Client: The target is a DUF3572 domain-containing protein from Pseudorhodoplanes sp.

Target sequence: MLLGDLIRKFDDGNAALEALMSLNDLALVTRVEAAARENELPVGEYAARATRRYIDQASDEDWLTLIGQMARVTDPAEYFLRQALAQALAGKFG

Starting binder: SLSRSERIERMLEYMFEHPIEVVEALPDGRAVFVDAETGEETTLTFRQAMDIYSRLWDEERAAQ

Predicted structure:
Amino acid sequence: MLLGDLIRKFDDGNAALEALMSLNDLALVTRVEAAARENELPVGEYAARATRRYIDQASDEDWLTLIGQMARVTDPAEYFLRQALAQALAGKFG
Amino acid sequence: SLSRSERIERMLEYMFEHPIEVVEALPDGRAVFVDAETGEETTLTFRQAMDIYSRLWDEERAAQ
Repeated sequence: MLLGDLIRKFDDGNAALEALMSLNDLALVTRVEAAARENELPVGEYAARATRRYIDQASDEDWLTLIGQMARVTDPAEYFLRQALAQALAGKFG
Repeated sequence: SLSRSERIERMLEYMFEHPIEVVEALPDGRAVFVDAETGEETTLTFRQAMDIYSRLWDEERAAQ
């Protein structure tokens, strides 16, 4: 998966849902579903908004750390999605 | 003119295709970017990398 395509995919709730499900992480999906329900959003839309907000609000330093870690992992897209969702679930970004 | 997120998207696409990796973050807010094929290193701020690599992406697209 191209990293630039990853950012574009998170503008689409269906694509974000597919990406979330592809992680094969039931615990994460359960937490995201609960948060989405609390915010009255479909799961895919919650995930898309969470990642878009992360992209838009991350500082330059946050981005450098993120990109540096993505170069060290087997699946950069998976790493990015996990970080964005973890931040939304912890920080209540929405 | 492009939004910040559009420039980041283009930067990431360029870095993946060439590939360019961030191998070190420095205390002063810069990072070391490495061309993984040649080993050539360039030290840049995030803003500098975003501007450079998004422009290079645009230039390659325009040349095709």

Consultant: Every structure and outcome here is a computed prediction, not a laboratory measurement.

Client: The first mutant is L12F. In the binder's first helix, Leu12 rests against the target's Leu3 and Ile67. What does phenylalanine do?

Consultant: It is predicted to be harmful, and the binder cannot be placed reliably. A rigid ring may not fit where the branched leucine does. The starting design remains the incumbent.

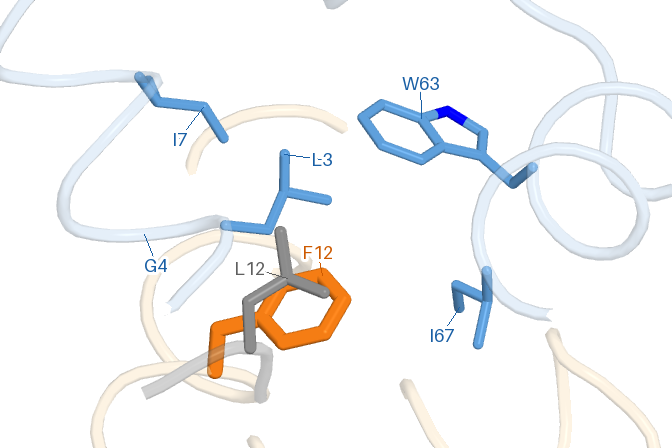
L12F near the target's Leu3, Trp63 and Ile67, with the old side chain gray, the new one orange and target residues blue. Dashes in these pictures mark polar contacts in a single prediction; a bond that most other predictions lack is treated as absent in the text.

Client: What about R4E+E21V? Arg4, in the same helix, forms a salt bridge with the target's Asp60 and a hydrogen bond to its Ala58 backbone. Glu21, on the first strand, has no steady target contact.

Consultant: The pair is predicted to be harmless, with no gain to keep. Glutamate should suit Asp60 poorly, but the mutant's placement is too uncertain to explain why the reversal costs so little.

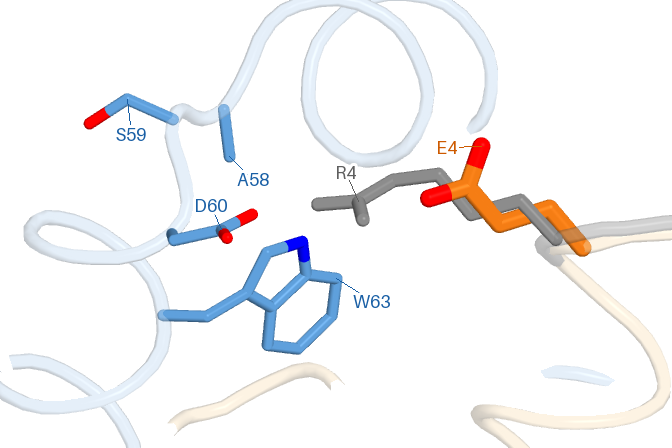
R4E beside the target's Ala58, Ser59, Asp60 and Trp63.

Client: Ile8, in the first helix, leans on the target's Trp63. How does I8M fare?

Consultant: It is expected to hurt, and no dependable arrangement emerges. Methionine is hydrophobic too, so isoleucine's compact, branched shape may be what matters.

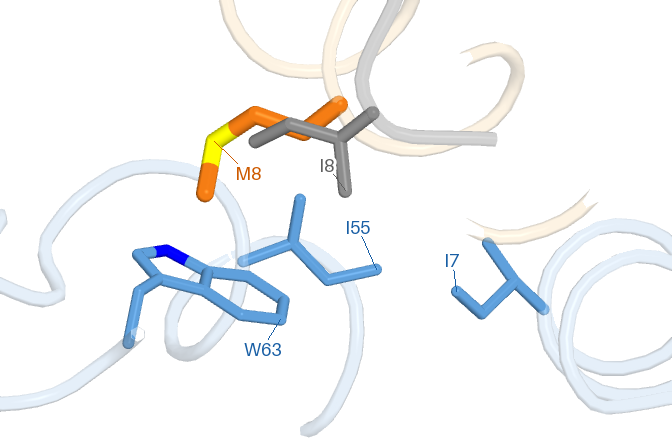
I8M with the target's Ile7, Ile55 and Trp63.

Client: And E21D, shortening that strand glutamate with no regular partner on the target?

Consultant: Predicted binding is about level with the incumbent's. The modelled complex is uncertain, but keeping the charge at a position outside the interface plausibly changes little.

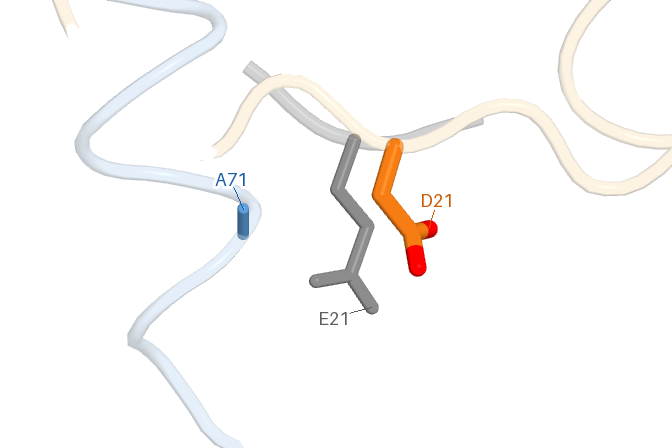
E21D and the target's Ala71.

Client: I8T puts threonine in place of the isoleucine against the target's Trp63. What happens?

Consultant: That is a predicted loss, without a trustworthy pose. Threonine keeps the branching but is smaller and polar. Taken with methionine, it suggests that both shape and hydrophobic surface count here.

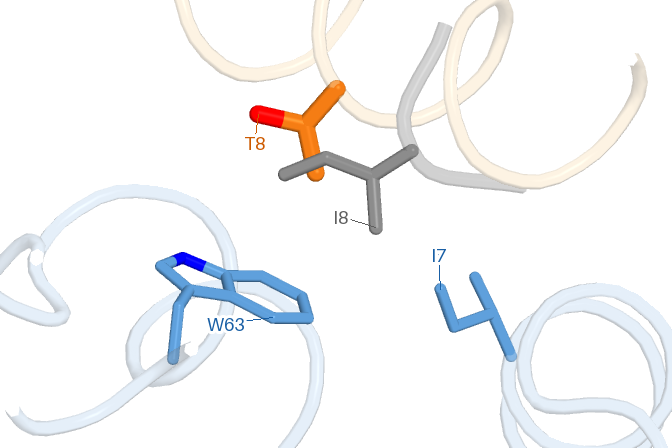
I8T near the target's Ile7 and Trp63.

Client: Phe46, in the binder's second helix, touches the target's Asp60, Trp63, Leu64 and Ile67. What does F46S do?

Consultant: It is predicted to impair binding, and where the binder sits becomes unclear. Small, polar serine probably leaves bare the largely hydrophobic patch that the ring covers.

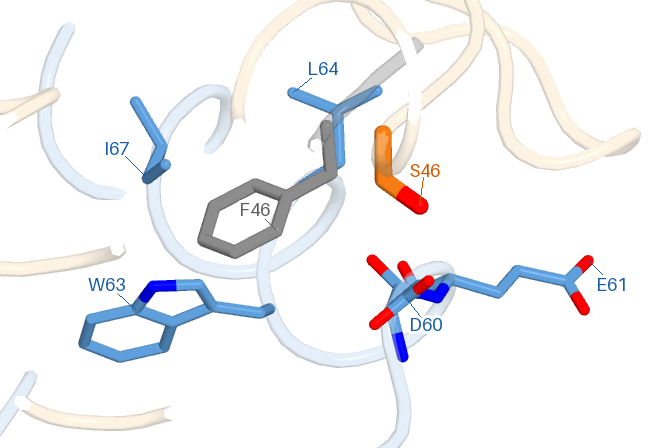
F46S facing the target's Asp60, Glu61, Trp63, Leu64 and Ile67.

Client: How about E9N? Glu9, in the first helix, lies against the target's Gly4 and Arg8 and forms a salt bridge with that arginine.

Consultant: The prediction is essentially unchanged. There is no reliable pose to inspect, but giving up the charge at little cost suggests that the bridge contributes little.

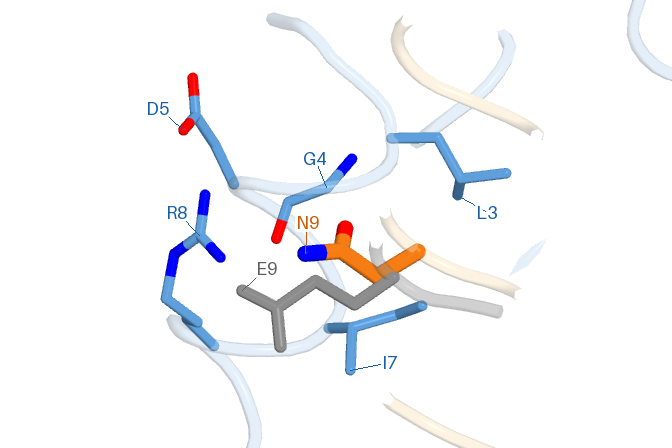
E9N beside the target's Gly4, Asp5, Ile7 and Arg8.

Client: On the second strand, Phe33 meets the target's Leu64. What comes of F33G?

Consultant: A predicted loss, with the binder's position unresolved. Glycine removes the whole side chain and makes a strand more flexible, so the cause could lie in the binder's own fold as well as at the interface.

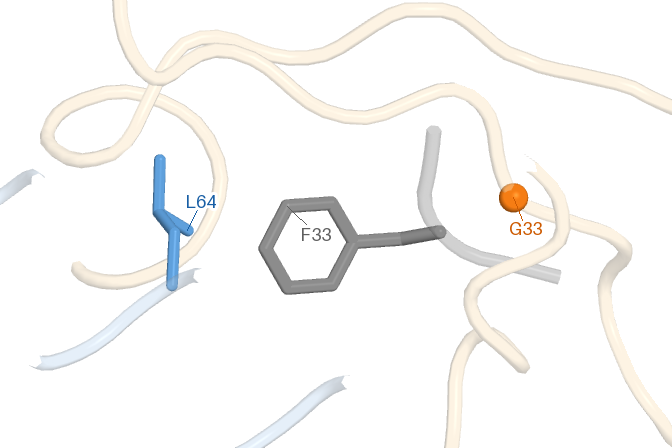
F33G near the target's Leu64, with the mutant laid onto the earlier design's pose.

Client: M11E+E13T changes the first helix twice. Met11 only grazes the target's Ile67. Glu13 touches the target's Gly4, bridges to Arg8 and hydrogen-bonds to the backbone of Asp5, close to that residue's negative charge.

Consultant: Together they are expected to hurt, and the complex is poorly defined. A new charge near hydrophobic Ile67 could be costly, as could threonine's weak helix preference, but the edits cannot be separated.

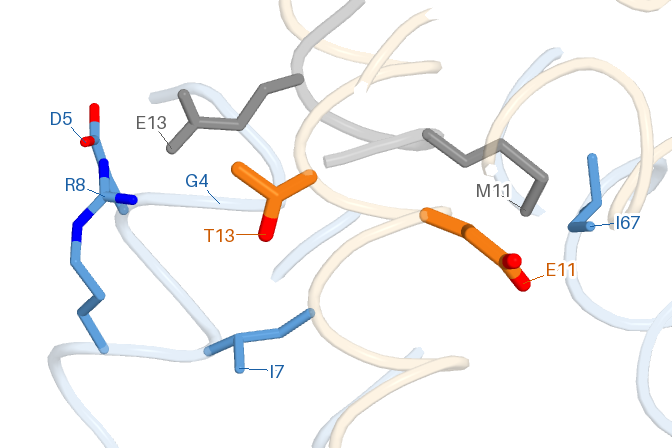
M11E+E13T with the target's Gly4, Asp5, Arg8 and Ile67.

Client: Ala25, on the first strand, makes no lasting target contact. What does A25R do?

Consultant: It is predicted to be helpful, and this mutant becomes the incumbent. Arg25 forms a salt bridge with the target's Glu61, hydrogen-bonds to Thr65 and lies along Leu64. Its length probably lets it cover hydrophobic surface while delivering a charge to an acid that alanine cannot reach. Elsewhere, the binder's Leu12 gains the target's Trp63 and Phe16 gains Met70 and Pro76, while Phe33 eases away from Leu64.

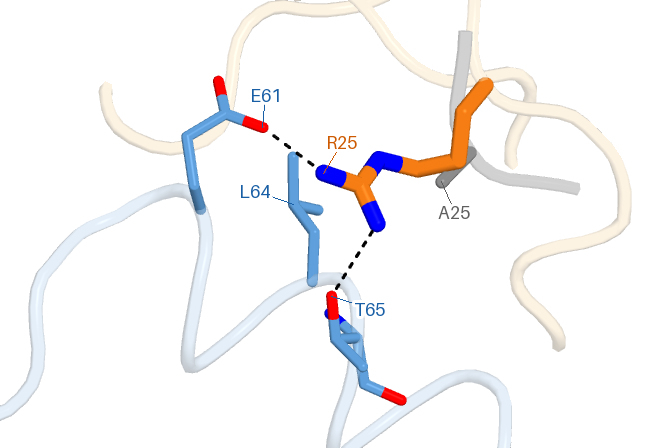
A25R with the target's Glu61, Leu64 and Thr65.

Client: With Arg25 in place, E21K reverses the charge of Glu21, which still has no steady partner. Does that matter?

Consultant: It is predicted to be harmless, but no better, so it is not kept. Lys21 finds no partner either, which probably explains the indifference. The binder's Ser5 gains a hydrogen bond to the target's Asp56, and Phe16 loses Pro76.

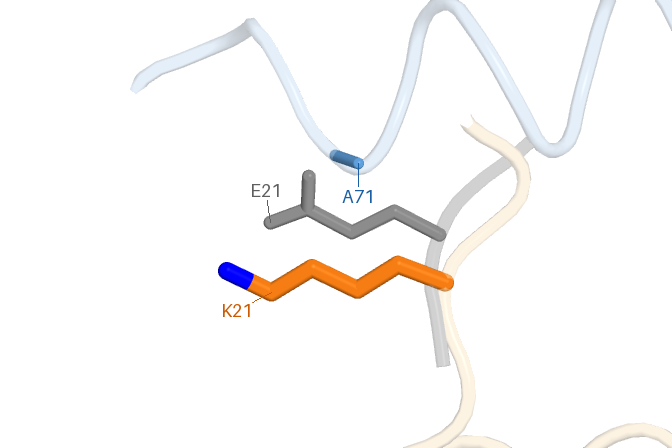
E21K and the target's Ala71.

Client: In the incumbent, Glu9 touches the target's Ile7 and forms its salt bridge with Arg52. What about E9F?

Consultant: That is predicted to improve binding, and it is carried forward. Phe9 nestles among the target's Leu6, Ile7, Ile55 and Phe80. Covering these hydrophobic side chains seems worth more than the bridge, and polar asparagine would offer no such cover. The binder's Phe16 also reaches the target's Ala71, while Glu13 loses its bridge to Arg8 and gains a hydrogen bond to the Gly4 backbone.

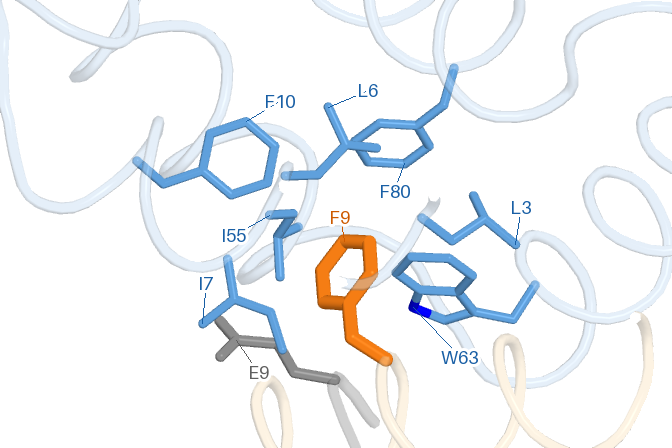
E9F among the target's Leu6, Ile7, Ile55, Trp63 and Phe80.

Client: Glu17, in the first helix, has no consistent contact with the target. How does E17S fare?

Consultant: No appreciable change is predicted, and the incumbent stays. Ser17 also remains clear of the target, so there is probably little to gain or lose.

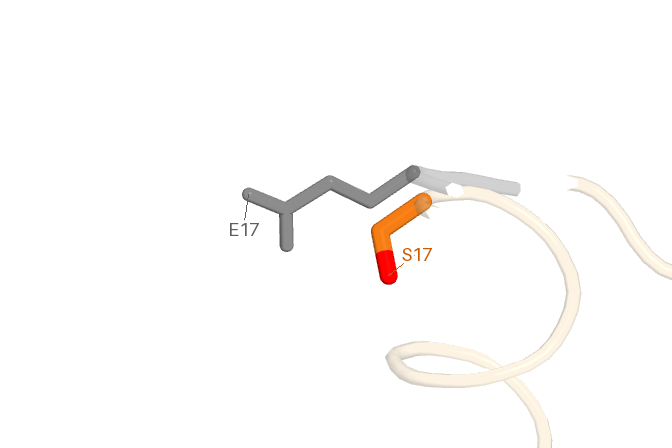
E17S, with no target residue close enough to be drawn.

Client: And E13N+E17S? Glu13 now touches the target's Gly4 and hydrogen-bonds to its backbone, while Glu17 has no partner.

Consultant: The pair gives a large predicted gain and becomes the incumbent. Asn13 sits against the target's Leu2 and Gly4, hydrogen-bonding to the backbones of Gly4 and Asp5 and to the Asp5 side chain. Ser17 makes no steady contact and is neutral alone, so Asn13 probably deserves most of the credit. Its short, uncharged amide can donate hydrogen bonds to an aspartate that glutamate would repel. The binder's Glu6 also gains a salt bridge with the target's Arg8, and Phe9 trades Leu6 and Phe80 for Gly4 and Arg8.

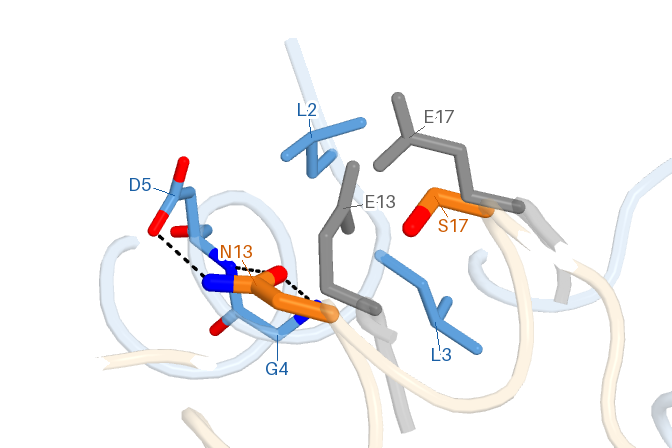
E13N+E17S with the target's Leu2, Leu3, Gly4 and Asp5.

Client: Phe33 now just brushes the target's Leu64. What does F33L do?

Consultant: It is expected neither to help nor to hurt, and is not adopted. Leu33 has no steady target contact. The binder's Ser5 gains a hydrogen bond to the target's Arg52, and Phe16 loses Pro76. Leucine may support the strand in a way glycine cannot, although those two edits are made in different designs.

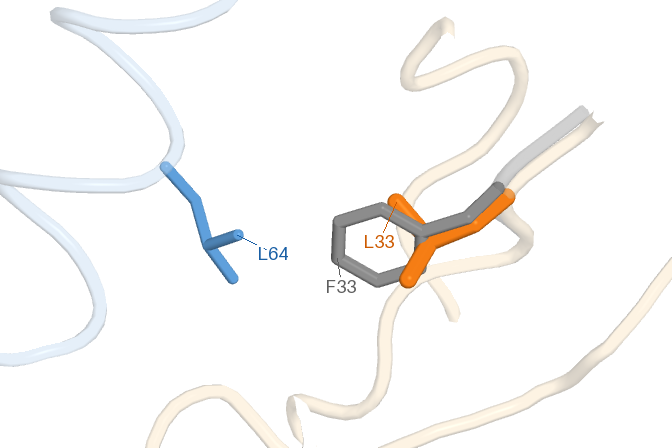
F33L near the target's Leu64.

Client: Ile8 still rests against the target's Trp63. What about I8Y?

Consultant: A large loss is predicted. Tyr8 still touches Trp63, but the helix's other contacts shift. The binder's Met11 gains the target's Ile67 and Leu12 gains Gly4 and Met70, while Phe16 loses Ile67 and Pro76. The bulky ring may push the helix out of its preferred seat. Like methionine and threonine, it points to a site that closely fits isoleucine.

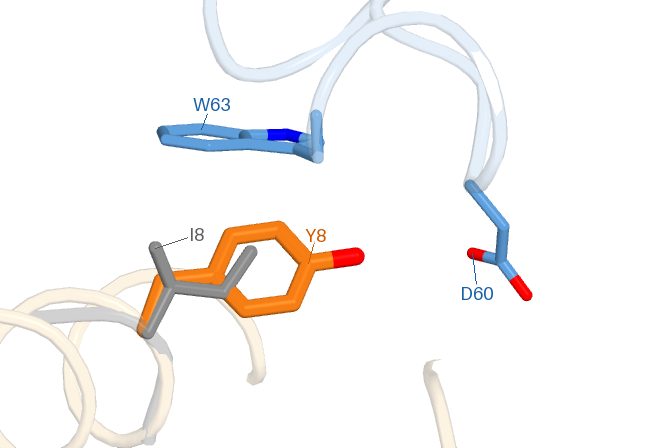
I8Y beside the target's Asp60 and Trp63.

Client: Which design comes out best overall?

Consultant: The incumbent carrying E9F+E13N+E17S+A25R. It is predicted to bind far better than the starting design, and its modelled interface is confident.

Final binder: SLSRSERIFRMLNYMFSHPIEVVERLPDGRAVFVDAETGEETTLTFRQAMDIYSRLWDEERAAQ

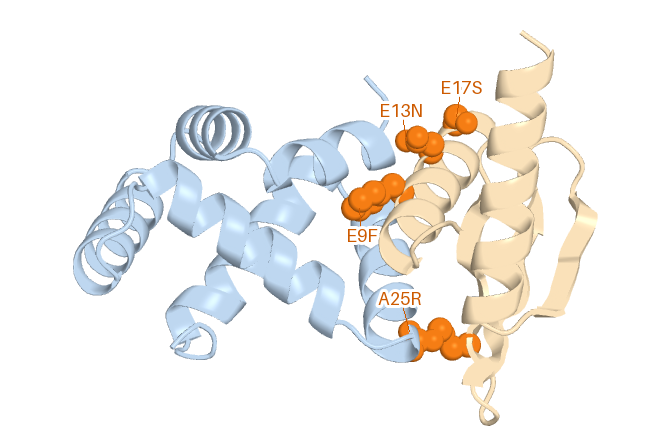
The whole final complex, with the target pale blue, the binder pale orange and side chains that differ from the start as orange spheres.

Client: What does this target want from a binder?

Consultant: The predictions favor a closely fitted hydrophobic face. In the binder's first helix, that means isoleucine at 8 against the target's Trp63, leucine at 12 against Leu3 and Ile67, and phenylalanine at 9 against Ile7 and Ile55. The binder's Phe46 covers the target's Trp63 and Leu64. Its Phe16 spans Leu3, Ile67, Met70, Ala71 and Pro76, though no mutant tests that position.

Around this face, they favor well-matched polar groups: a neutral amide at binder position 13 for the target's Gly4 and Asp5, and arginine at 25 for Glu61 and Thr65. The binder's Arg4 and Glu6 pair with the target's Asp60 and Arg8, but neither bridge is shown to be necessary. Binder positions 17 and 21 tolerate the substitutions tried, and 33 accepts leucine.

The predictions argue against reshaping Ile8, putting a ring at 12, stripping the large side chains from 33 or 46, and leaving an acid at 13 beside the target's Asp5.